# Designing a minibinder against Biomphalaria Cerebellin-1-like

The target was Cerebellin-1-like, from Biomphalaria.

Target sequence: MWTVGLFCLLFCSLSATTAQEECVDESAVISSVGITNIRVVQQGQILKYQKINANLGNGYDSNTGIFTAPRAGVYTVYLNGRSQKDKELYMALYLNNNKQRIMTIFTSVNNKHGRTNNSATLKLNKGDRLYVKAERDSYLWAEEDNTFNSMTIQRVAFS

Starting binder: DEYVERQAEMAVNLLSQVWKASGNPKVLMLNYQSIMKSVFGSLEKDEREEFMELFQKMMEEAMKQ

Every structure and outcome here came from a structure prediction model, and none has been checked by experiment.

## Contacts across the binder's helices

The first candidate was L30F+M59R. The binder's Leu30, in helix 2, had rested against target Cys23 and Val24, and its Met59, in helix 3, against target Trp2. On this prediction, the pair would make binding no different, so the starting design remained the incumbent, the best so far. Phe30 moved to target Ile30 and Arg59 only grazed target Leu10, suggesting that neither original contact was essential.

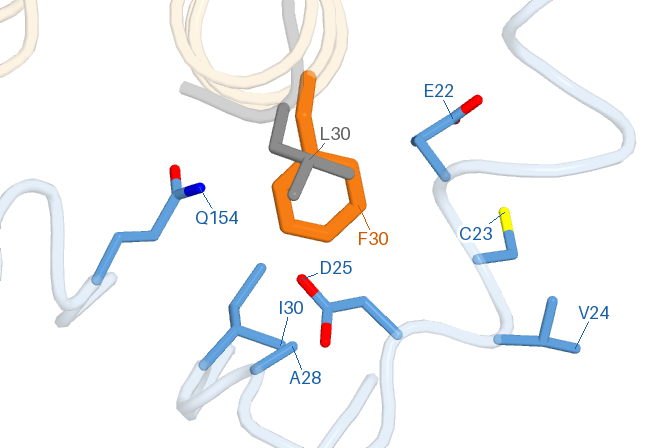
L30F near target Cys23, Val24 and Ile30, with the old side chain in gray, the new one in orange and target residues in blue. The close-ups each come from a single predicted structure, whose polar contacts are dashed; the text goes by what most predictions agree on, which may be fewer bonds.

Q7N shortened a helix 1 glutamine that hydrogen-bonded to target Tyr78, Asn80 and Asn117. The variant was predicted to engage the target less strongly than the incumbent did. The model could not place it reliably. Asparagine has the same amide on a chain one carbon shorter, so it may have struggled to reach the same partners.

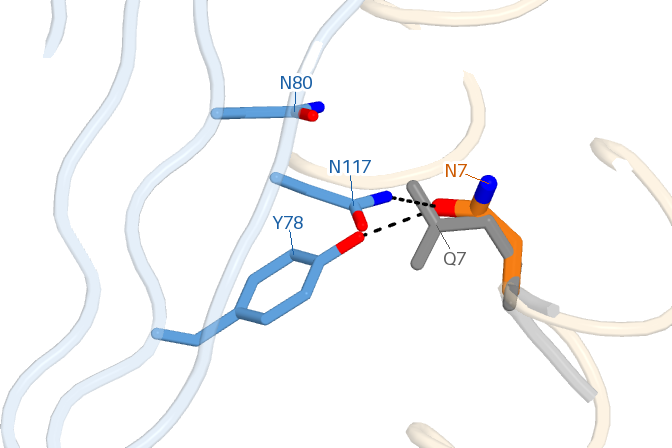
Q7N beside target Tyr78, Asn80 and Asn117.

D1S+S38R replaced the binder's first residue, which formed a salt bridge with target Arg115, and a helix 2 serine that lay against target Tyr78 and hydrogen-bonded to target Asn80 and Thr152. This variant was predicted to bind far less tightly than the incumbent. No dependable structure of the complex emerged. The lost charge pair, the bulk of arginine in a serine's place, or both could have been responsible.

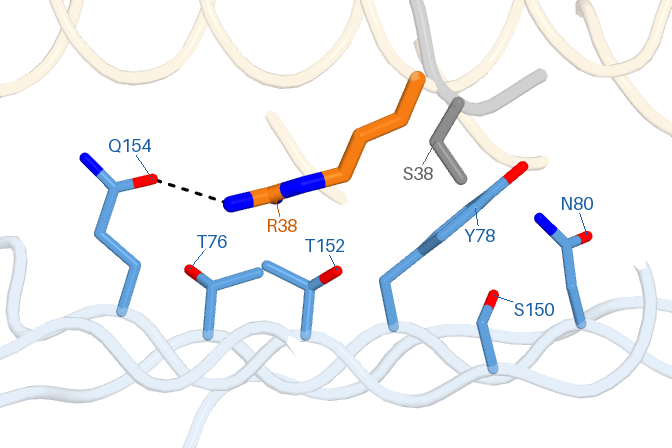
S38R among target Tyr78, Asn80, Ser150 and Thr152.

A62F enlarged a helix 3 alanine with no lasting target contact. Against the incumbent, it came out equivalent in the prediction and was set aside. The new ring found no steady partner either, and a large hydrophobic group presumably offers little with nothing to bury against.

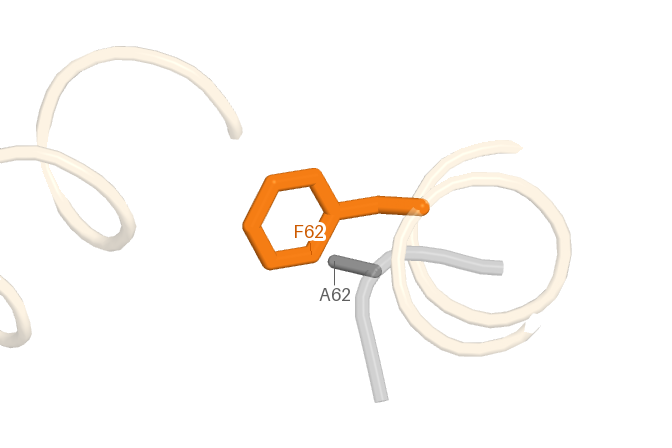
A62F, with no target residue close enough to be drawn.

## The strands around target Tyr78 and Val156

In M10I+V27Y, the binder's Met10 in helix 1 had lain across target Tyr78, Asn117, Asn118 and Ser119, while its Val27 in helix 2 had touched target Val156. On this prediction, the pair would make binding stronger, and it became the incumbent.

The binder shifted, with Ile10 still against target Tyr78 and Asn117. Tyr27 reached target Ala28, Ile30 and Phe158 and hydrogen-bonded to the backbone of target Val29 and Arg155. Tyrosine plausibly suited this spot by offering both a ring and a hydroxyl, though neither replacement was tried alone.

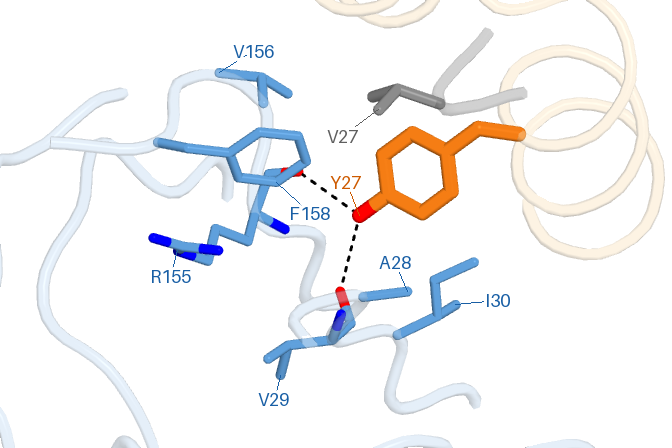
V27Y beside target Ala28, Val29, Ile30, Arg155 and Phe158.

Q7N was then tried on this incumbent, where the binder's Gln7 still bonded to target Tyr78, Asn80 and Asn117. The variant engaged the target less strongly in the model. Asn7 kept the bonds to Tyr78 and Asn117 but not Asn80, which bonded to the binder's Tyr3 instead. The binder also moved, and its Tyr27 lost target Val29 and Ile30, so the cost may have arisen partly far from the replacement.

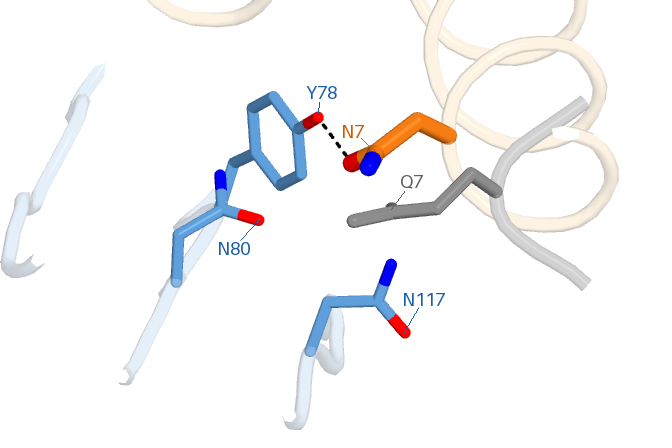
Q7N with target Tyr78, Asn80 and Asn117.

I10N put a polar amide where the binder's isoleucine had pressed against target Tyr78 and Asn117. Taken alone, it was predicted to bind far less tightly than the incumbent. Asn10 still touched Tyr78 and formed a hydrogen bond to Asn117, but the binder's Arg6 and Gln7 lost their contact and hydrogen bond, respectively, with that residue. The new bond was probably poor compensation for nonpolar surface beside an aromatic ring.

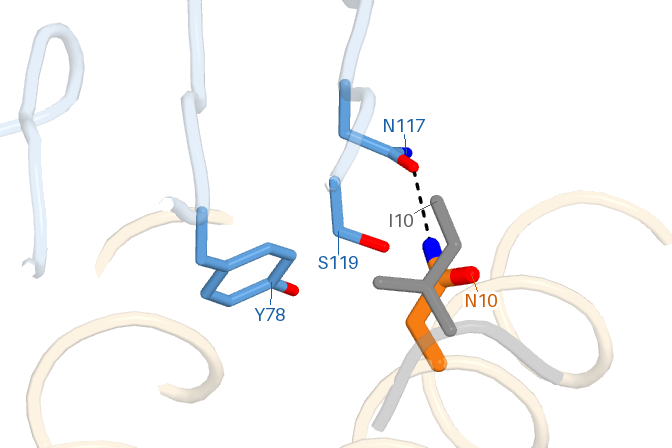
I10N next to target Tyr78, Asn117 and Ser119.

Y3F+I10L made two conservative replacements in helix 1, at a tyrosine leaning on target Arg115 and at that same isoleucine. The computed result was far worse than the incumbent's. Phe3 met target Arg115 and Thr116, and Leu10 kept the isoleucine's partners, so the contacts did not explain the drop. Either the missing hydroxyl or the altered branching could have mattered.

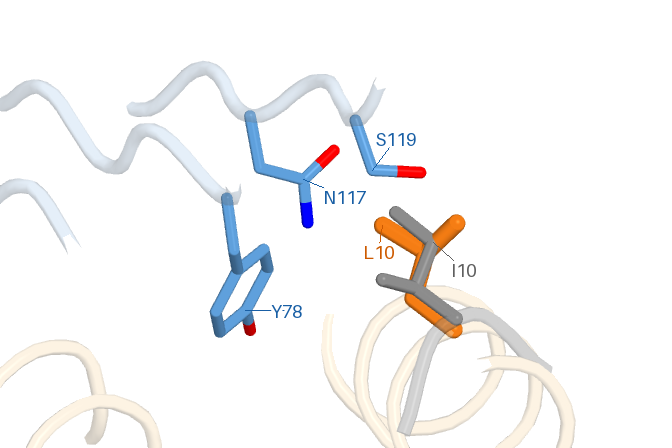
I10L next to target Tyr78, Asn117 and Ser119.

## Helix 2 and the surface around target Tyr78 and Asn80

S42A removed the hydroxyl from a helix 2 serine lying against target Asn80. On this prediction, it would make binding no different, and the incumbent stayed. Ala42 kept that contact, and its backbone hydrogen-bonded to target Arg82. The hydroxyl seemed dispensable.

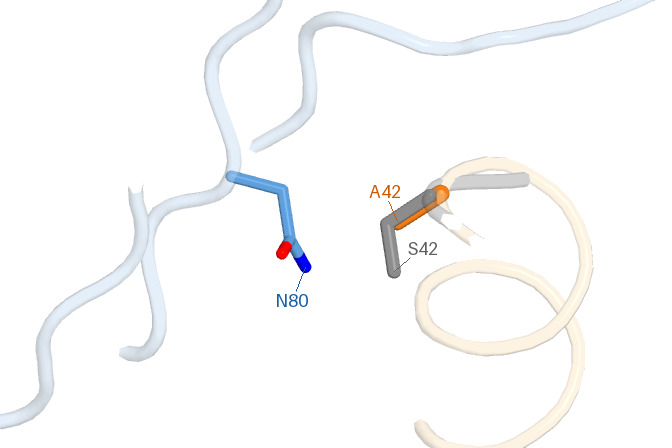
S42A beside target Asn80.

V39A trimmed a helix 2 valine that sat against target Tyr78. The variant was predicted to engage the target more strongly than the incumbent did, and took its place. Ala39 only brushed the tyrosine, but the binder's Ile35 now reached it, and the binder's Arg6 bonded to the backbone of target Asn117. Removing bulk may have let the neighboring residues settle more comfortably.

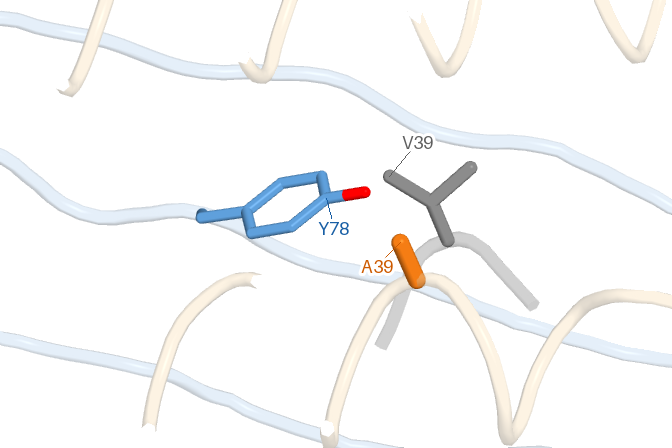
V39A beside target Tyr78.

Next came Q7N+S34I. The binder's Gln7 had bonded to target Tyr78 and Asn80 and touched target Asn117, while its Ser34 in helix 2 had only skimmed target Ile30, Ser32, Ala54 and Thr152. This variant was predicted to bind more tightly than the incumbent, and both replacements were carried forward.

Ile34 made a hydrophobic contact with target Ile30, and Asn7 bonded to target Tyr78 and Asn117. The binder's Tyr3 gained hydrogen bonds to target Asn80 and Asn117, and its Asp1 paired with target Arg115. Since Q7N had fared worse alone, Ile34 was a tempting explanation. However, it was never isolated, and the alanine now at binder position 39 might have changed how asparagine fitted.

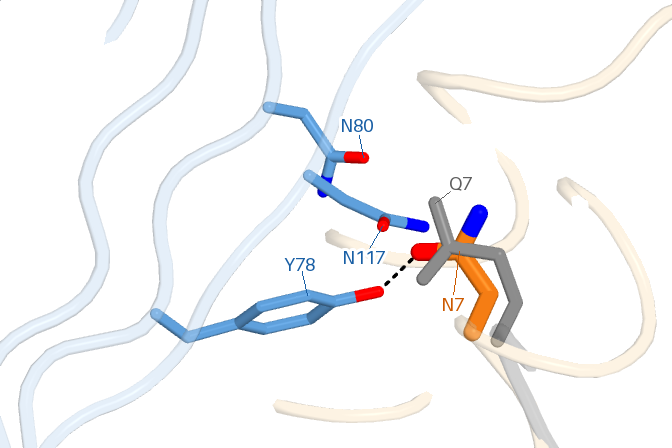
Q7N, from the Q7N+S34I candidate, beside target Tyr78, Asn80 and Asn117.

L14I+S38A changed a helix 1 leucine touching target Thr76 and Tyr78, and the serine that touched target Tyr78 and bonded to target Thr152. The model rated it equivalent to the incumbent, which stayed. Ile14 retained only Thr76, while Ala38 still lay against Tyr78 without the hydrogen bond. That bond appeared optional, at least in this pairing.

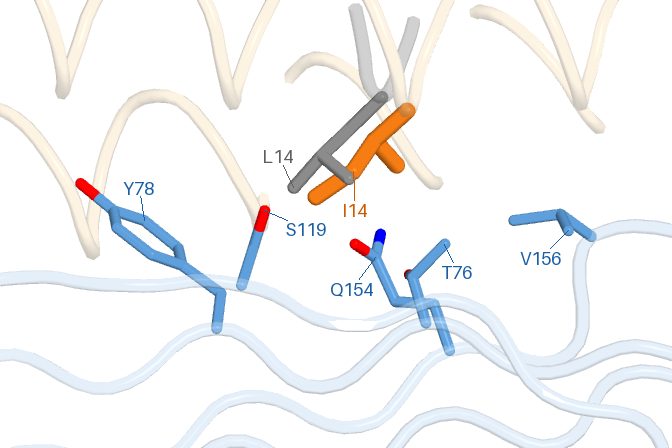
L14I among target Thr76, Tyr78, Ser119, Gln154 and Val156.

## Around target Thr121, Thr152 and Gln154

A8P+Q17K altered helix 1 at an alanine with no stable target contact and a glutamine that touched and hydrogen-bonded to target Thr121. On this prediction, the pair would make binding much weaker. The model found no trustworthy placement. Proline lacks the backbone NH that a helix needs and may have distorted it, though the lysine could also have contributed.

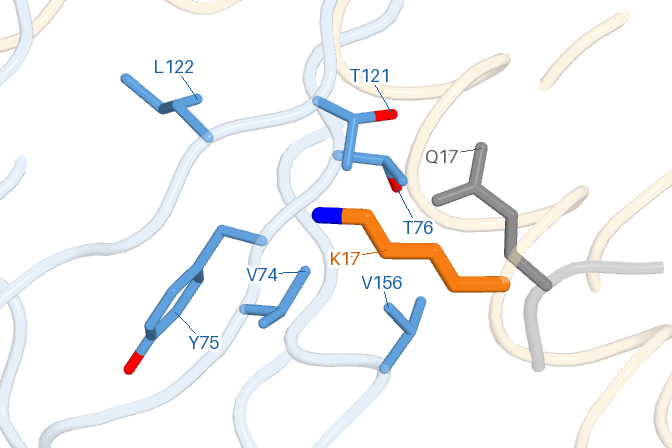
Q17K laid onto the incumbent's pose, near target Val74, Thr76, Thr121 and Val156.

F40L replaced a helix 2 phenylalanine that made only glancing contact with target Asn146. The variant engaged the target about as strongly as the incumbent in the model and was not kept. Leu40 had no steady target partner, suggesting that the ring had contributed little at the interface.

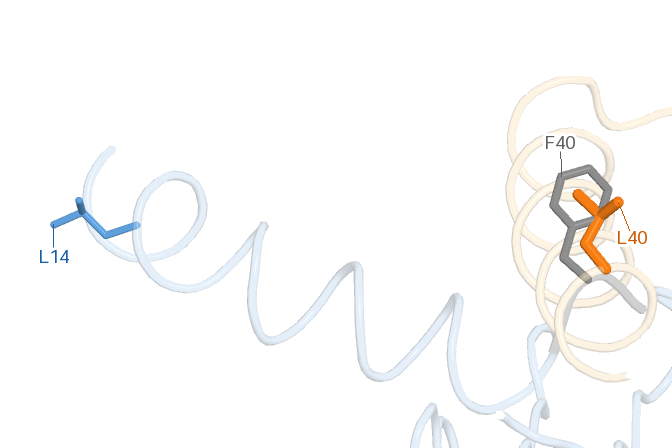
F40L with target Leu14.

Q33M+E60N changed a helix 2 glutamine that skimmed target Ser13, Ala16, Ala19 and Gln20, and a helix 3 glutamate resting on target Phe7. This variant was predicted to bind far less tightly than the incumbent. Its position on the target was too uncertain to interpret, and the modest original contacts did not explain so large a loss.

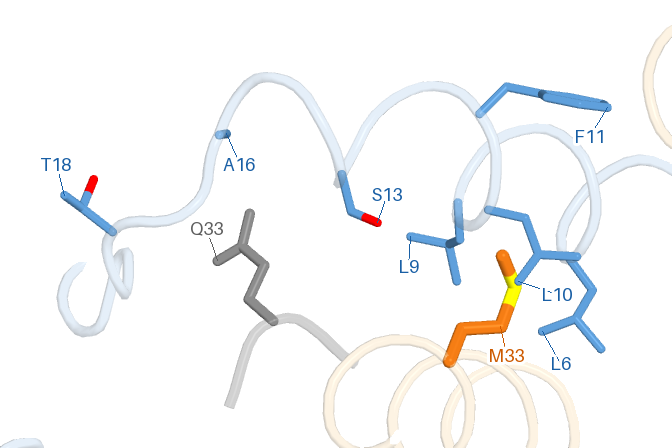
Q33M laid onto the incumbent's pose, near target Leu9, Leu10, Ser13 and Ala16.

S38N enlarged the binder's serine that lay against target Tyr78 and bonded to target Thr152. Its predicted binding came out far worse than the incumbent's. Asn38 hydrogen-bonded to target Ser150 and Thr152 but left Tyr78, and the binder's Gln17 lost its bond to target Thr121. With alanine tolerated in one pair and arginine part of a much poorer one, the likeliest reading was that this position needed to stay small.

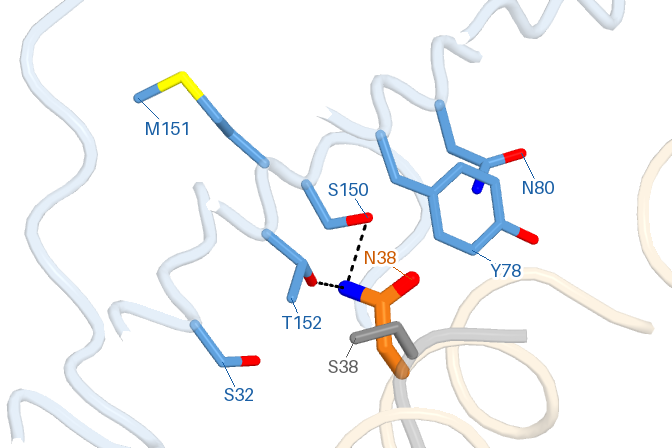
S38N among target Tyr78, Asn80, Ser150 and Thr152.

Q17N+A21V shortened the binder's glutamine that bonded to target Thr121 and enlarged a helix 1 alanine touching target Ala157. On this prediction, the pair would make binding weaker. Val21 added target Val156 to its contacts, but Asn17 had no lasting partner. The shorter amide apparently fell short of Thr121, although the valine could not be cleared of a role.

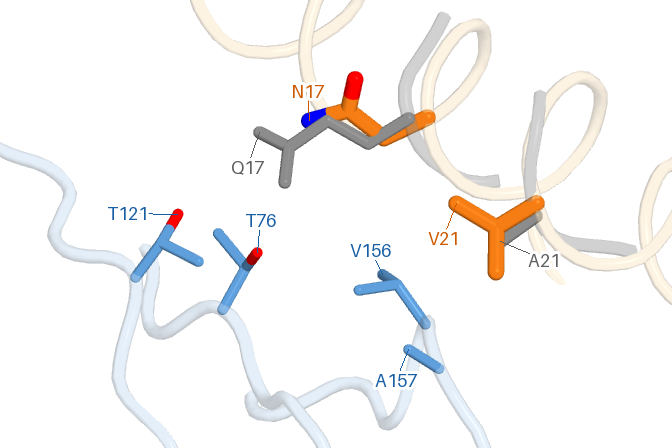
Q17N and A21V with target Thr76, Thr121, Val156 and Ala157.

R6K+Q17K put lysines in helix 1, in place of an arginine lying against target Asn117 and the glutamine bonded to target Thr121. The variant was predicted to engage the target far less strongly than the incumbent did. Both lysines hydrogen-bonded to the old partners, yet the binder shifted. The backbone of its Gly41 and Leu43 lost hydrogen bonds to target Asn146, as did that of its Ser42 to target Arg82. Preserving local contacts was apparently not enough to preserve the overall fit.

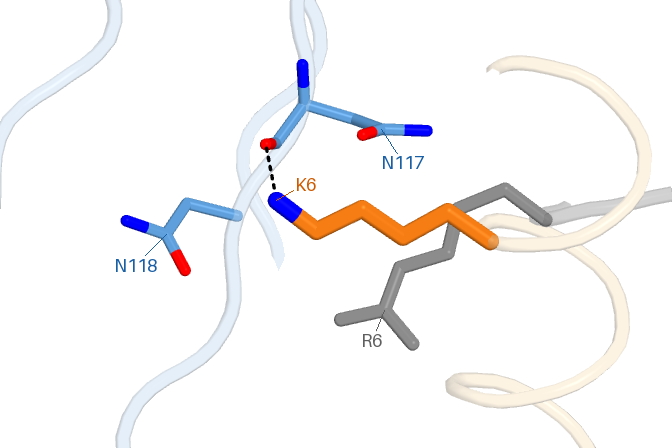
R6K beside target Asn117 and Asn118.

N31H+F55K replaced a helix 2 asparagine bonded to target Gln154 and a helix 3 phenylalanine with no steady target contact. This variant was predicted to bind less tightly than the incumbent. His31 kept the bond and also touched target Ile30, while Lys55 stayed off the interface. Elsewhere, the binder lost hydrogen bonds to target Asn117 and Asn146. The histidine may have nudged the binder, or the lysine may have unsettled its own fold.

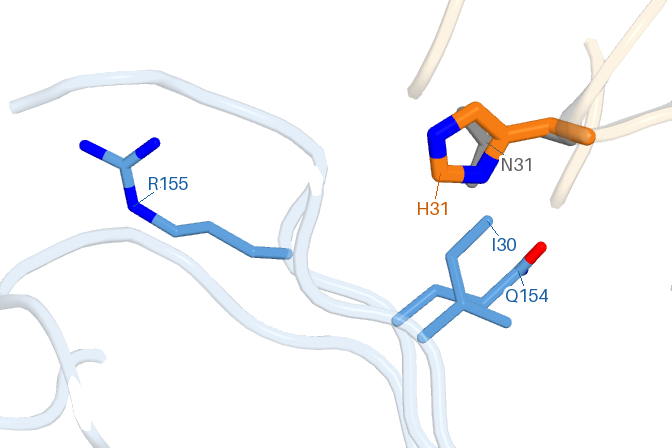
N31H beside target Ile30, Gln154 and Arg155.

## What this target wants from a binder

The best design carried Q7N+M10I+V27Y+S34I+V39A. It was predicted to bind far better than the starting design, with a confidently modelled interface.

Final binder: DEYVERNAEIAVNLLSQVWKASGNPKYLMLNYQIIMKSAFGSLEKDEREEFMELFQKMMEEAMKQ

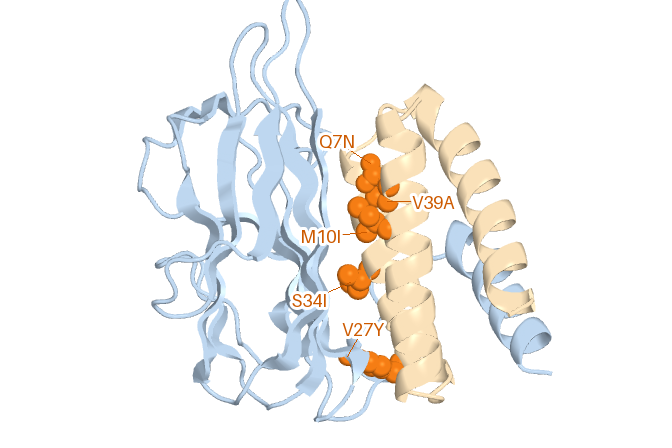
The final complex, with the target in pale blue, the binder in pale orange and the side chains that differ from the start as orange spheres.

The predictions favored nonpolar cover for the surface around target Tyr78, supplied by the binder's Ile10 and Leu14. Nearby, they favored small binder side chains: serine or alanine at 38 and alanine at 39. Toward target Ala28 and Ile30, larger residues did well, with Tyr27 and Ile34 each arriving in an improved pair.

Polar contacts surrounded these patches. The binder's Tyr3 and Asn7 between them bonded to target Tyr78, Asn80 and Asn117, though asparagine at 7 did well only alongside Ile34 and Ala39. Its Gln17 reached target Thr121, and every candidate that changed it fared worse, always with a second replacement present. Its Asn31 bonded to target Gln154, and its Asp1, Glu44 and Glu47 complemented target Arg115 and Arg82.

The predictions argued against asparagine at binder position 10, anything larger than serine at 38 and, less certainly, proline within helix 1. They saw little to gain from the replacements tried at 40, 42 and 62. Throughout, an extra hydrogen bond seemed to count for less than a side chain that let the rest of the binder sit well.